# Fitting a nanobody to a Bacillota recombinase family protein

This site poses a problem of mixed chemistry. One helix of the target exposes oily side chains among charged ones, while a neighbouring strand offers backbone hydrogen bonds near a tryptophan. A binder has to pay for any water it displaces from polar groups as it covers the nonpolar surface.

The target is a recombinase family protein from Bacillota, possibly just one domain of it: MKKKLKAWIFCRVAPHSPTSLLTFQKEQLEEIAEACNMEVVGTTQVISDGKWLNGFEIKSLLIQIRRKKFDILLINSPYRISIYPDVYEEFETICRLYNVKVLTYMDYISK

The starting binder is a nanobody: QVQLVESGGGSVQPGGSLRLSCVVSGYTFSSILMGWFRQVPGKGLEWVSGIDTEDSDTYYADSVKGRFTISQDNAKNTVYLQMNSLKPEDTAMYYCAALGGDSSTKTEQRYWGKGTQVTVSS

Folding the sequences together gives this model.
Amino acid sequence: MKKKLKAWIFCRVAPHSPTSLLTFQKEQLEEIAEACNMEVVGTTQVISDGKWLNGFEIKSLLIQIRRKKFDILLINSPYRISIYPDVYEEFETICRLYNVKVLTYMDYISK
Amino acid sequence: QVQLVESGGGSVQPGGSLRLSCVVSGYTFSSILMGWFRQVPGKGLEWVSGIDTEDSDTYYADSVKGRFTISQDNAKNTVYLQMNSLKPEDTAMYYCAALGGDSSTKTEQRYWGKGTQVTVSS
Repeated sequence: MKKKLKAWIFCRVAPHSPTSLLTFQKEQLEEIAEACNMEVVGTTQVISDGKWLNGFEIKSLLIQIRRKKFDILLINSPYRISIYPDVYEEFETICRLYNVKVLTYMDYISK
Repeated sequence: QVQLVESGGGSVQPGGSLRLSCVVSGYTFSSILMGWFRQVPGKGLEWVSGIDTEDSDTYYADSVKGRFTISQDNAKNTVYLQMNSLKPEDTAMYYCAALGGDSSTKTEQRYWGKGTQVTVSS
């Protein structure tokens, strides 16, 4: 059975950043999805400080992860989810519990 | 186009109550999350409360737990915020927000209302 994996694209920039940087992240991650034959089922773009997992978009993302709405989360780097490594590790642990793989741009280009 | 319209703001004394409403119009979709943010002049937006529109699970910032209650009326595409035991520090512009979008574009976007002022004066 060779079903396409379902991917969600998540982009974040810090406050006061140009919003075009969100589009740039989205375009890079769309290239990965296309190259890997993934179906992009949703995209999130947010402006936030990226500290804690209490943001509106992060909560929505966590809801969709728990409901197994997609297989792959595409992000530019762990820093896009949280600037704090311990907080990111908690997030990735949740992803693993629900069989969602986090694939970063850096992971992709290092292969 | 999606529009969110808040209402129910006003002035109240400490200890009083207000109920905010947010009506979603423009097109019908099941958003994943709707909620309320507030902004005190000179500070950034603070998330207040959210509701999962599919199963009605509710979420609250610690500063409002036990005092505020979020709810929804699916038939009217409306989300409510019941605010009890109001304090001067609850004074802010309150904004309704929704995450959702057209399934054909596959883009989740945050939509904002224009805000409704809540003033709690002692």

All structures and binding effects described here come from computation, not from laboratory measurement. Residues are numbered sequentially along each chain, with no antibody numbering scheme, and CDR1 to CDR3 are the nanobody's variable loops. Every swap is in the nanobody. Each mutant is compared with the parent sequence, the best design up to that point, and replaces it only if predicted binding improves.

## The helix face and its surroundings

What happens when glycine 35 to alanine in CDR1, tyrosine 59 to arginine in CDR2 and lysine 106 to phenylalanine in CDR3 are combined?

Prediction: Binding is reduced, and the mutant cannot be placed reliably on the target. In the parent, Gly35 grazes the target's Phe56 and Tyr59 rests on its Ile63. Lys106 forms a salt bridge with target Glu39, lies against Val41 and shares a backbone hydrogen bond with Thr43. Crowding or altered charge could be responsible, but no single swap can be blamed.

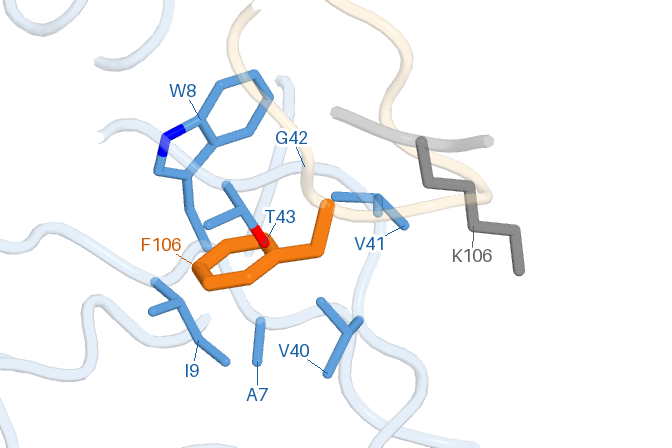
Lysine 106 to phenylalanine, laid onto the parent's pose near target Trp8, Val41 and Thr43, with the old side chain gray, the new one orange and target residues blue. Throughout, dashed lines are the polar contacts of just the one model drawn; some don't hold up in repeat predictions, and the text doesn't count them.

How does leucine 99 to arginine in CDR3 fare?

Prediction: The swap is predicted to impair binding, leaving the pose uncertain. Leu99 sits against the target's Phe56 and Glu57. Although arginine could in principle pair with that glutamate, a charged group probably makes a poor cover for the aromatic ring beside it.

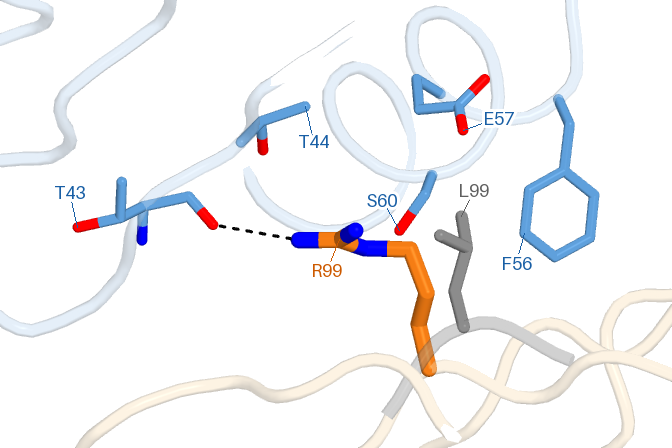
Leucine 99 to arginine, with target Phe56, Glu57 and Ser60.

What does serine 103 to histidine in CDR3 do?

Prediction: Binding is essentially unchanged, so the parent stays. Neither side chain makes lasting contact with the target, which likely explains the tolerance. Elsewhere, the nanobody's Tyr59 picks up a contact with the target's Lys59, to no evident benefit.

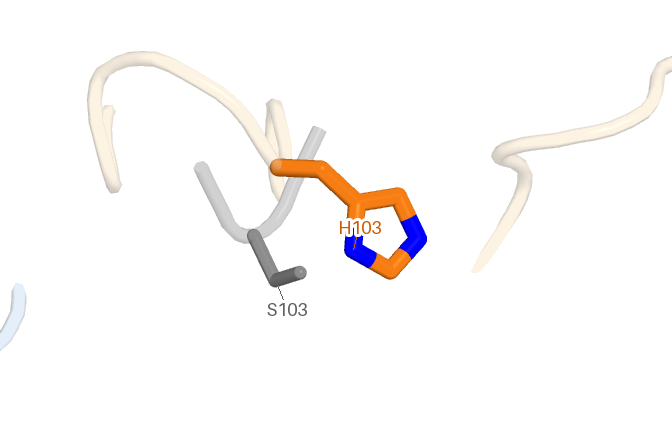
Serine 103 to histidine, with no target residue near enough to be drawn.

What is the effect of leucine 99 to glycine?

Prediction: Binding is reduced, with no dependable pose. Glycine removes the side chain that meets target Phe56 and Glu57, and may also loosen the loop. Taken with the arginine mutant, this suggests that the position needs nonpolar bulk.

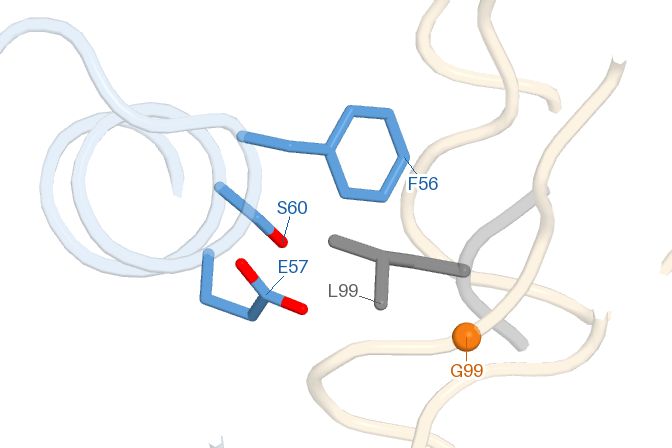
Leucine 99 to glycine, with target Phe56, Glu57 and Ser60.

## Salt bridges and the aromatic patch

How does a mutant carrying isoleucine 32 to valine in CDR1, plus glutamate 108 to aspartate and arginine 110 to glutamine in CDR3, compare?

Prediction: Together they are expected to impair binding, and the complex is uncertain. In the parent, Ile32 touches target Ile63 and Gln64. Glu108 lies on target Trp8 and hydrogen-bonds to Thr44, Ser60 and the Thr43 backbone, while Arg110 covers target Phe56 and pairs with Glu57. Each swap shortens a side chain and the last removes a charge, so lost reach or lost pairing might explain the result.

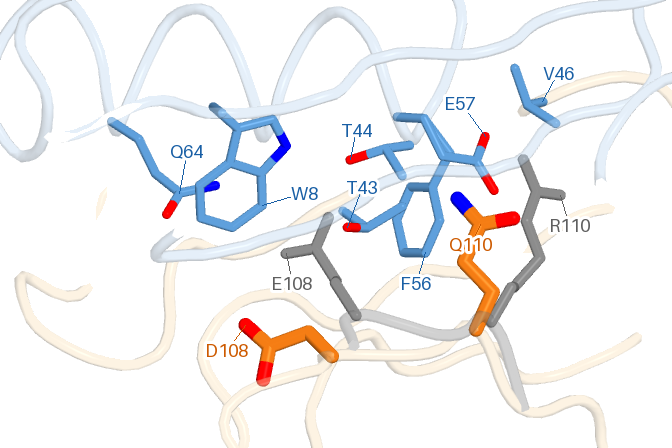
Glutamate 108 to aspartate and arginine 110 to glutamine, laid onto the parent's pose near target Trp8, Thr44, Phe56 and Glu57.

What follows from glutamate 54 to tryptophan in CDR2?

Prediction: Binding is reduced, and no trustworthy pose emerges. Glu54 joins the nanobody's Asp52 and Asp55 in an acidic cluster around target Arg67. Tryptophan can stack against arginine, but here it apparently cannot stand in for the salt bridge.

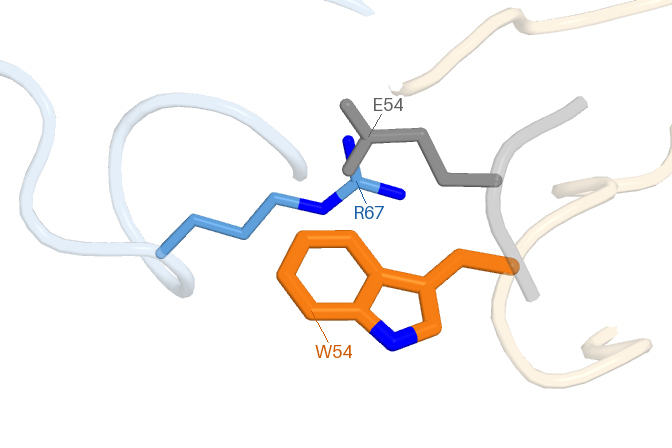
Glutamate 54 to tryptophan, with target Arg67.

How does alanine 97 to phenylalanine, at the base of CDR3, affect the complex?

Prediction: This mutant has reduced predicted binding and an unresolved pose. The methyl group of Ala97 already reaches target Phe56, so there is probably no room for a second ring.

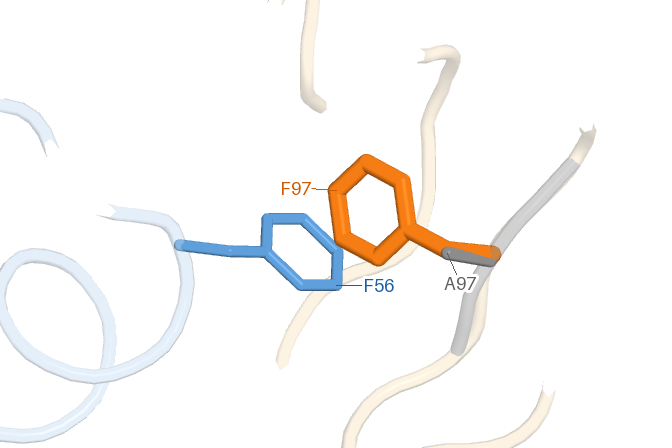
Alanine 97 to phenylalanine, laid onto the parent's pose beside target Phe56.

## CDR3 between the strand and the helix

What does threonine 107 to isoleucine in CDR3 bring?

Prediction: Binding is improved, and this mutant becomes the parent sequence. Thr107 only brushes target Lys26 and Thr43, and Ile107 only brushes Thr43, so the contacts do not explain the gain. Isoleucine's liking for an extended backbone is one possibility.

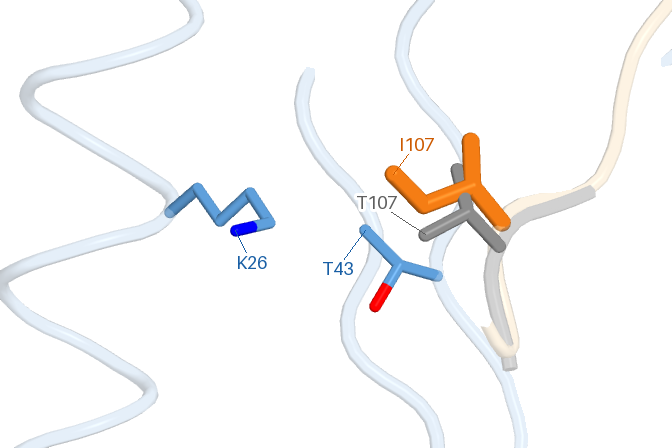
Threonine 107 to isoleucine, with target Lys26 and Thr43.

What happens when CDR3 receives leucine 99 to methionine, serine 103 to histidine and glutamate 108 to valine together?

Prediction: Binding is greatly improved, and all three swaps pass into the parent sequence. Met99 meets target Phe56, Glu57 and Ser60, just as leucine does in the preceding parent. His103 stays clear of the target. Val108 gives up glutamate's hydrogen bonds to target Thr44 and Ser60, but sits against Trp8 and Thr44, keeps the backbone bond to Thr43 and adds one to Gln45. The nanobody's Ile32 and Leu33 also make further contact with the helix, while its Lys106 leaves target Val41.

Valine suits strand pairing and avoids the cost of burying a charge, and flexible methionine may fit the helix more closely. Histidine has no clear effect alone, so the other two are likelier contributors, though neither is isolated.

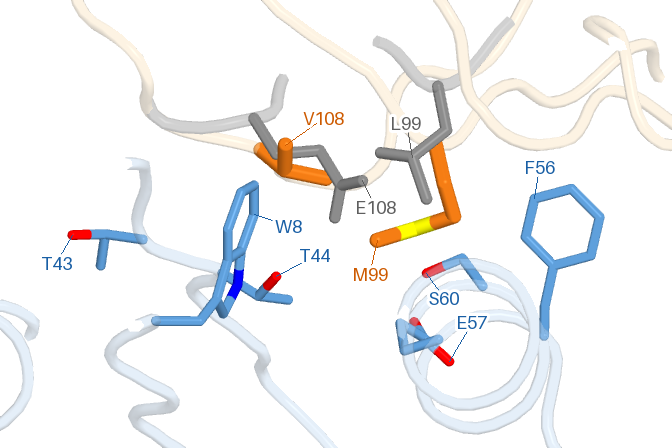
Glutamate 108 to valine and leucine 99 to methionine, with target Trp8, Thr43, Thr44, Phe56, Glu57 and Ser60.

What comes of lysine 106 to arginine?

Prediction: Binding is about the same, and lysine stays. Both residues keep the backbone hydrogen bond to target Thr43. Arginine adds a bond to the backbone of target Val40, perhaps worth little more than the bond to water it replaces.

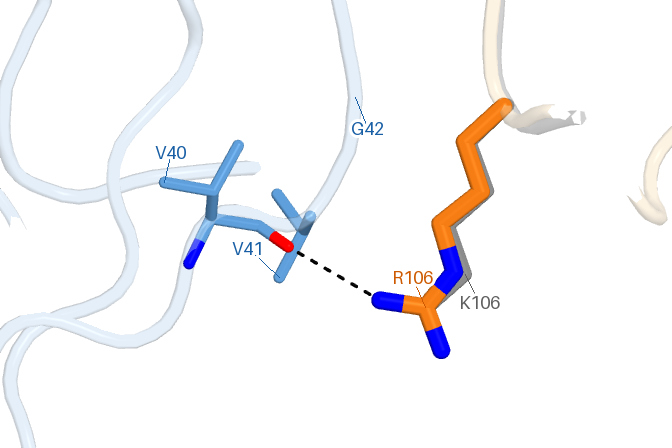
Lysine 106 to arginine, with target Val40, Val41 and Gly42.

How does methionine 99 to glutamate fare?

Prediction: The swap is predicted to impair binding severely. Glu99 still touches target Phe56, Glu57 and Ser60, and even gains a hydrogen bond to the serine. That bond probably cannot repay the cost of holding a carboxylate between an aromatic ring and another acid.

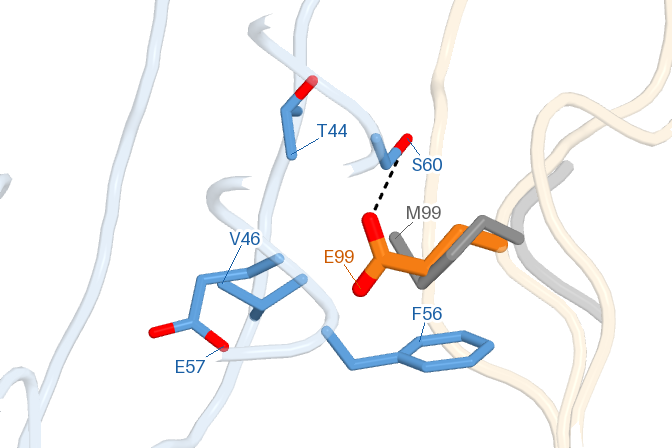
Methionine 99 to glutamate, with target Phe56, Glu57 and Ser60.

What is the effect of alanine 97 to valine?

Prediction: Binding is reduced. Valine touches target Phe56 as alanine does and finds no new partner. Since phenylalanine also does poorly here, the space seems to suit only a small side chain.

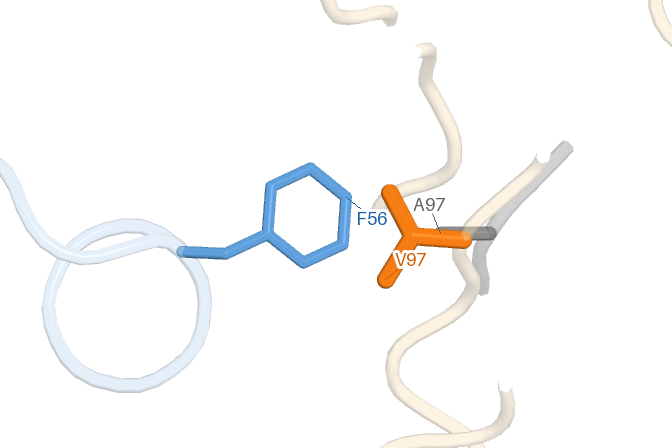
Alanine 97 to valine, with target Phe56.

What about alanine 98 to glutamate, next door in CDR3?

Prediction: Binding is sharply reduced, and the pose is in doubt. Ala98 makes only glancing contact with target Phe56, which hardly accounts for such a loss. A larger, charged residue may disturb the base of the loop that positions its neighbours.

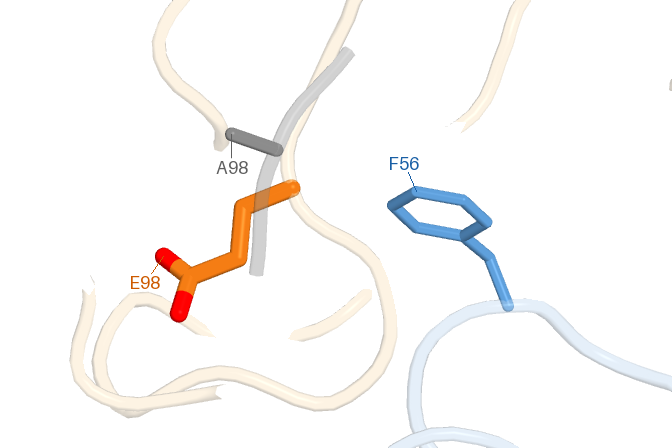
Alanine 98 to glutamate, laid onto the parent's pose beside target Phe56.

## CDR2 and the basic side of the helix

What does tyrosine 59 to aspartate do?

Prediction: Binding is effectively unchanged, so tyrosine remains. In this parent, Tyr59 only skims target Ile63, whereas aspartate forms a salt bridge with target Lys59. Water and dissolved ions may offset most of that pair's value.

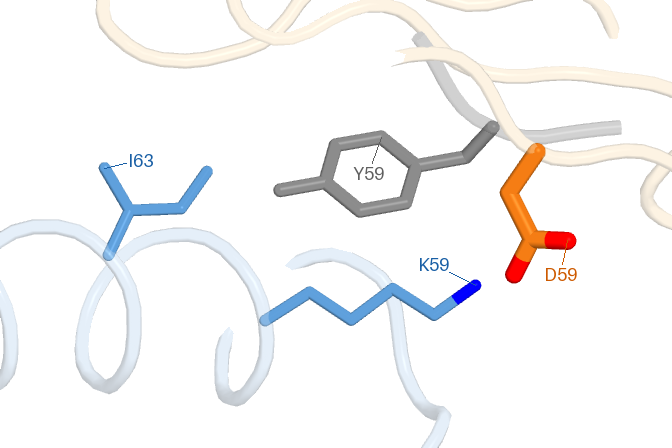
Tyrosine 59 to aspartate, with target Lys59 and Ile63.

How do aspartate 52 to glutamine and glutamate 54 to glycine in CDR2 behave alongside arginine 110 to lysine in CDR3?

Prediction: Binding is greatly reduced, with no reliable placement on the target. In the parent, Asp52 touches target Ile63 and pairs with Arg67, Glu54 pairs with target Arg67 and Lys69, and Arg110 pairs with target Glu57. Lysine preserves its position's charge, so stripping the acidic cluster is the likelier cause, but the swaps are not separated.

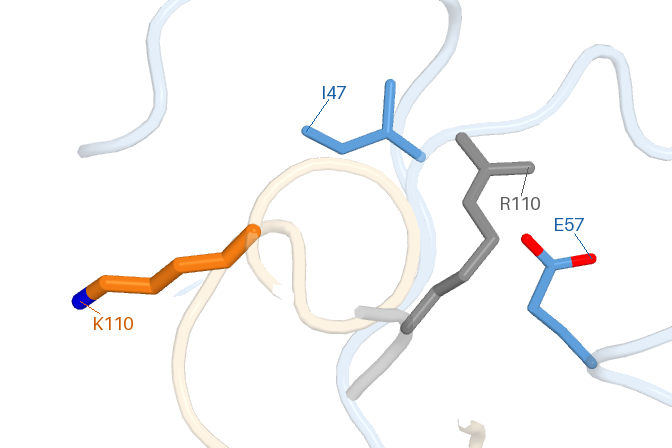
Arginine 110 to lysine, laid onto the parent's pose near target Ile47 and Glu57.

## Loop contacts across the strand and helix

What happens with glycine 101 to phenylalanine in CDR3?

Prediction: This swap is predicted to improve binding and joins the parent sequence. Gly101 has no stable contact with the target, while Phe101 settles against its Trp8. The ring probably buries additional aromatic surface without displacing an existing partner.

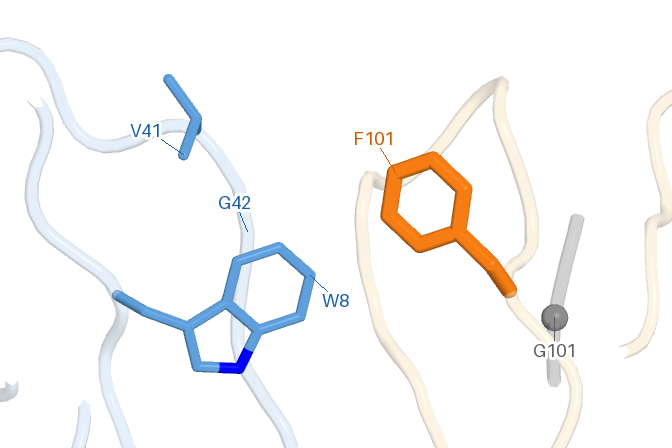
Glycine 101 to phenylalanine, with target Trp8, Val41 and Gly42.

How does methionine 99 to glutamate fare in the parent that carries Phe101?

Prediction: Binding is again greatly reduced. Glu99 touches target Phe56 and hydrogen-bonds to Ser60, but loses methionine's contact with Glu57. The nanobody's Ile107 and Val108 both let go of target Gln45, although its framework Trp47 gains contact with target Phe56. The misplaced charge seems to unsettle the strand pairing as well.

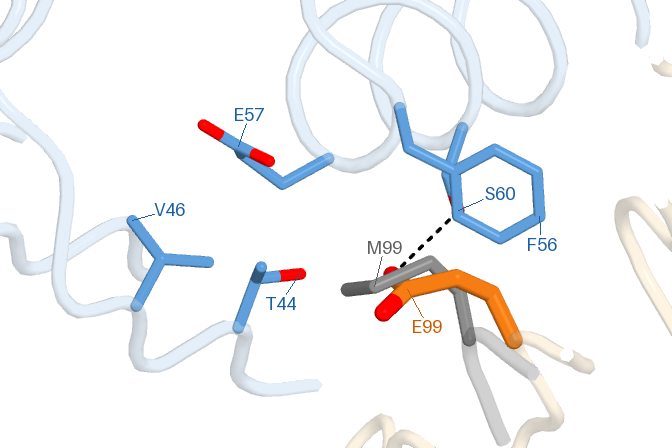
Methionine 99 to glutamate, with target Thr44, Phe56, Glu57 and Ser60.

What does tyrosine 59 to arginine do on its own?

Prediction: Binding is reduced. Tyr59 here lies against target Lys59, while arginine brings a positive charge close to both that lysine and target Arg66. Repulsion is the probable reason, consistent with aspartate being tolerated.

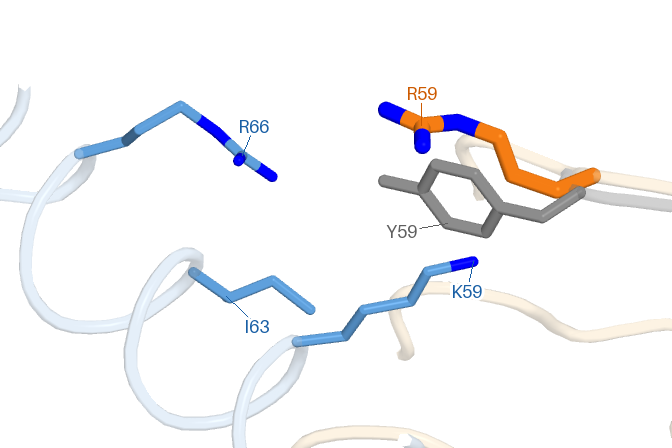
Tyrosine 59 to arginine, with target Lys59, Ile63 and Arg66.

What results from phenylalanine 29 to serine in CDR1, aspartate 55 to glycine in CDR2 and valine 108 to glutamate in CDR3?

Prediction: The combination is expected to impair binding. Position 29 has no lasting target contact either way, and Gly55 loses the salt bridge to target Arg67. Glu108 keeps valine's contacts, including the backbone bonds, and adds hydrogen bonds to target Thr44 and Ser60. Meanwhile Ile32 slips off target Ser60, and Ile107 off target Gln45. The lost ion pair, the restored charge or a reshaped CDR1 could each contribute.

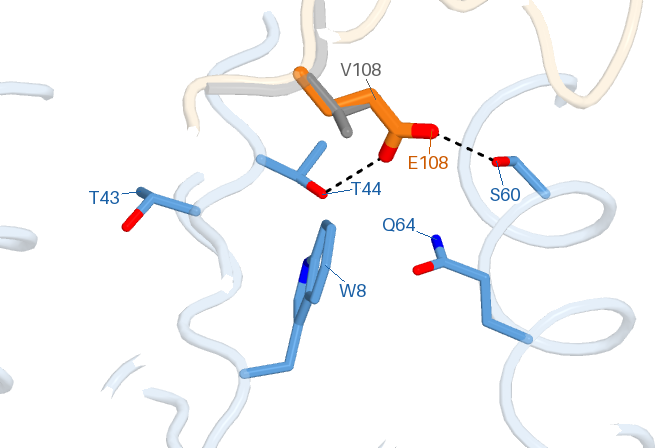
Valine 108 to glutamate, with target Trp8, Thr43, Thr44, Ser60 and Gln64.

## The whole interface

The best design overall carries leucine 99 to methionine, glycine 101 to phenylalanine, serine 103 to histidine, threonine 107 to isoleucine and glutamate 108 to valine. Its modelled interface is confident, and its predicted binding is greatly improved over the start.

Its sequence is: QVQLVESGGGSVQPGGSLRLSCVVSGYTFSSILMGWFRQVPGKGLEWVSGIDTEDSDTYYADSVKGRFTISQDNAKNTVYLQMNSLKPEDTAMYYCAAMGFDHSTKIVQRYWGKGTQVTVSS

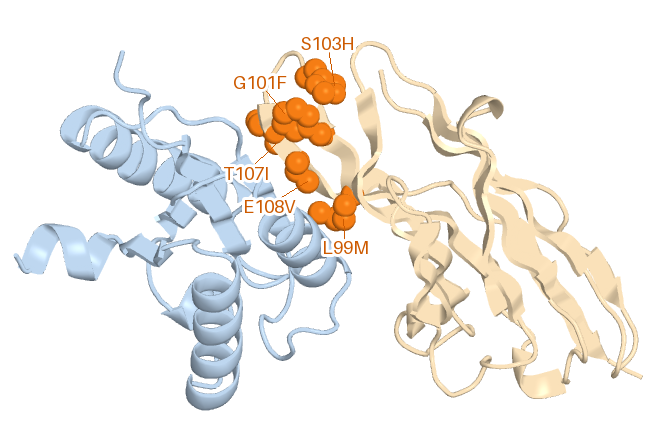
The final complex, with the target pale blue, the nanobody pale orange and side chains that differ from the start as orange spheres.

On the target's helix, the predictions favor nonpolar cover for Phe56 and Ile63, supplied by the nanobody's Ile32, Leu33, framework Phe37, a small Ala97 and a longer hydrophobic residue such as methionine at 99. Along the strand, they favor backbone pairing from positions 106 and 108 to target Thr43 and Gln45, with isoleucine at 107 and probably valine at 108. An aromatic ring at 101 adds cover for target Trp8.

The favored designs keep complementary charges around this core: Asp52, Glu54 and Asp55 face target Arg67, and Arg110 faces target Glu57. The predictions argue against charge or glycine at 99, extra bulk at 97, glutamate at 98, a positive residue at 59 and loss of the CDR2 acids. An added hydrogen bond or salt bridge does not by itself bring better predicted binding here.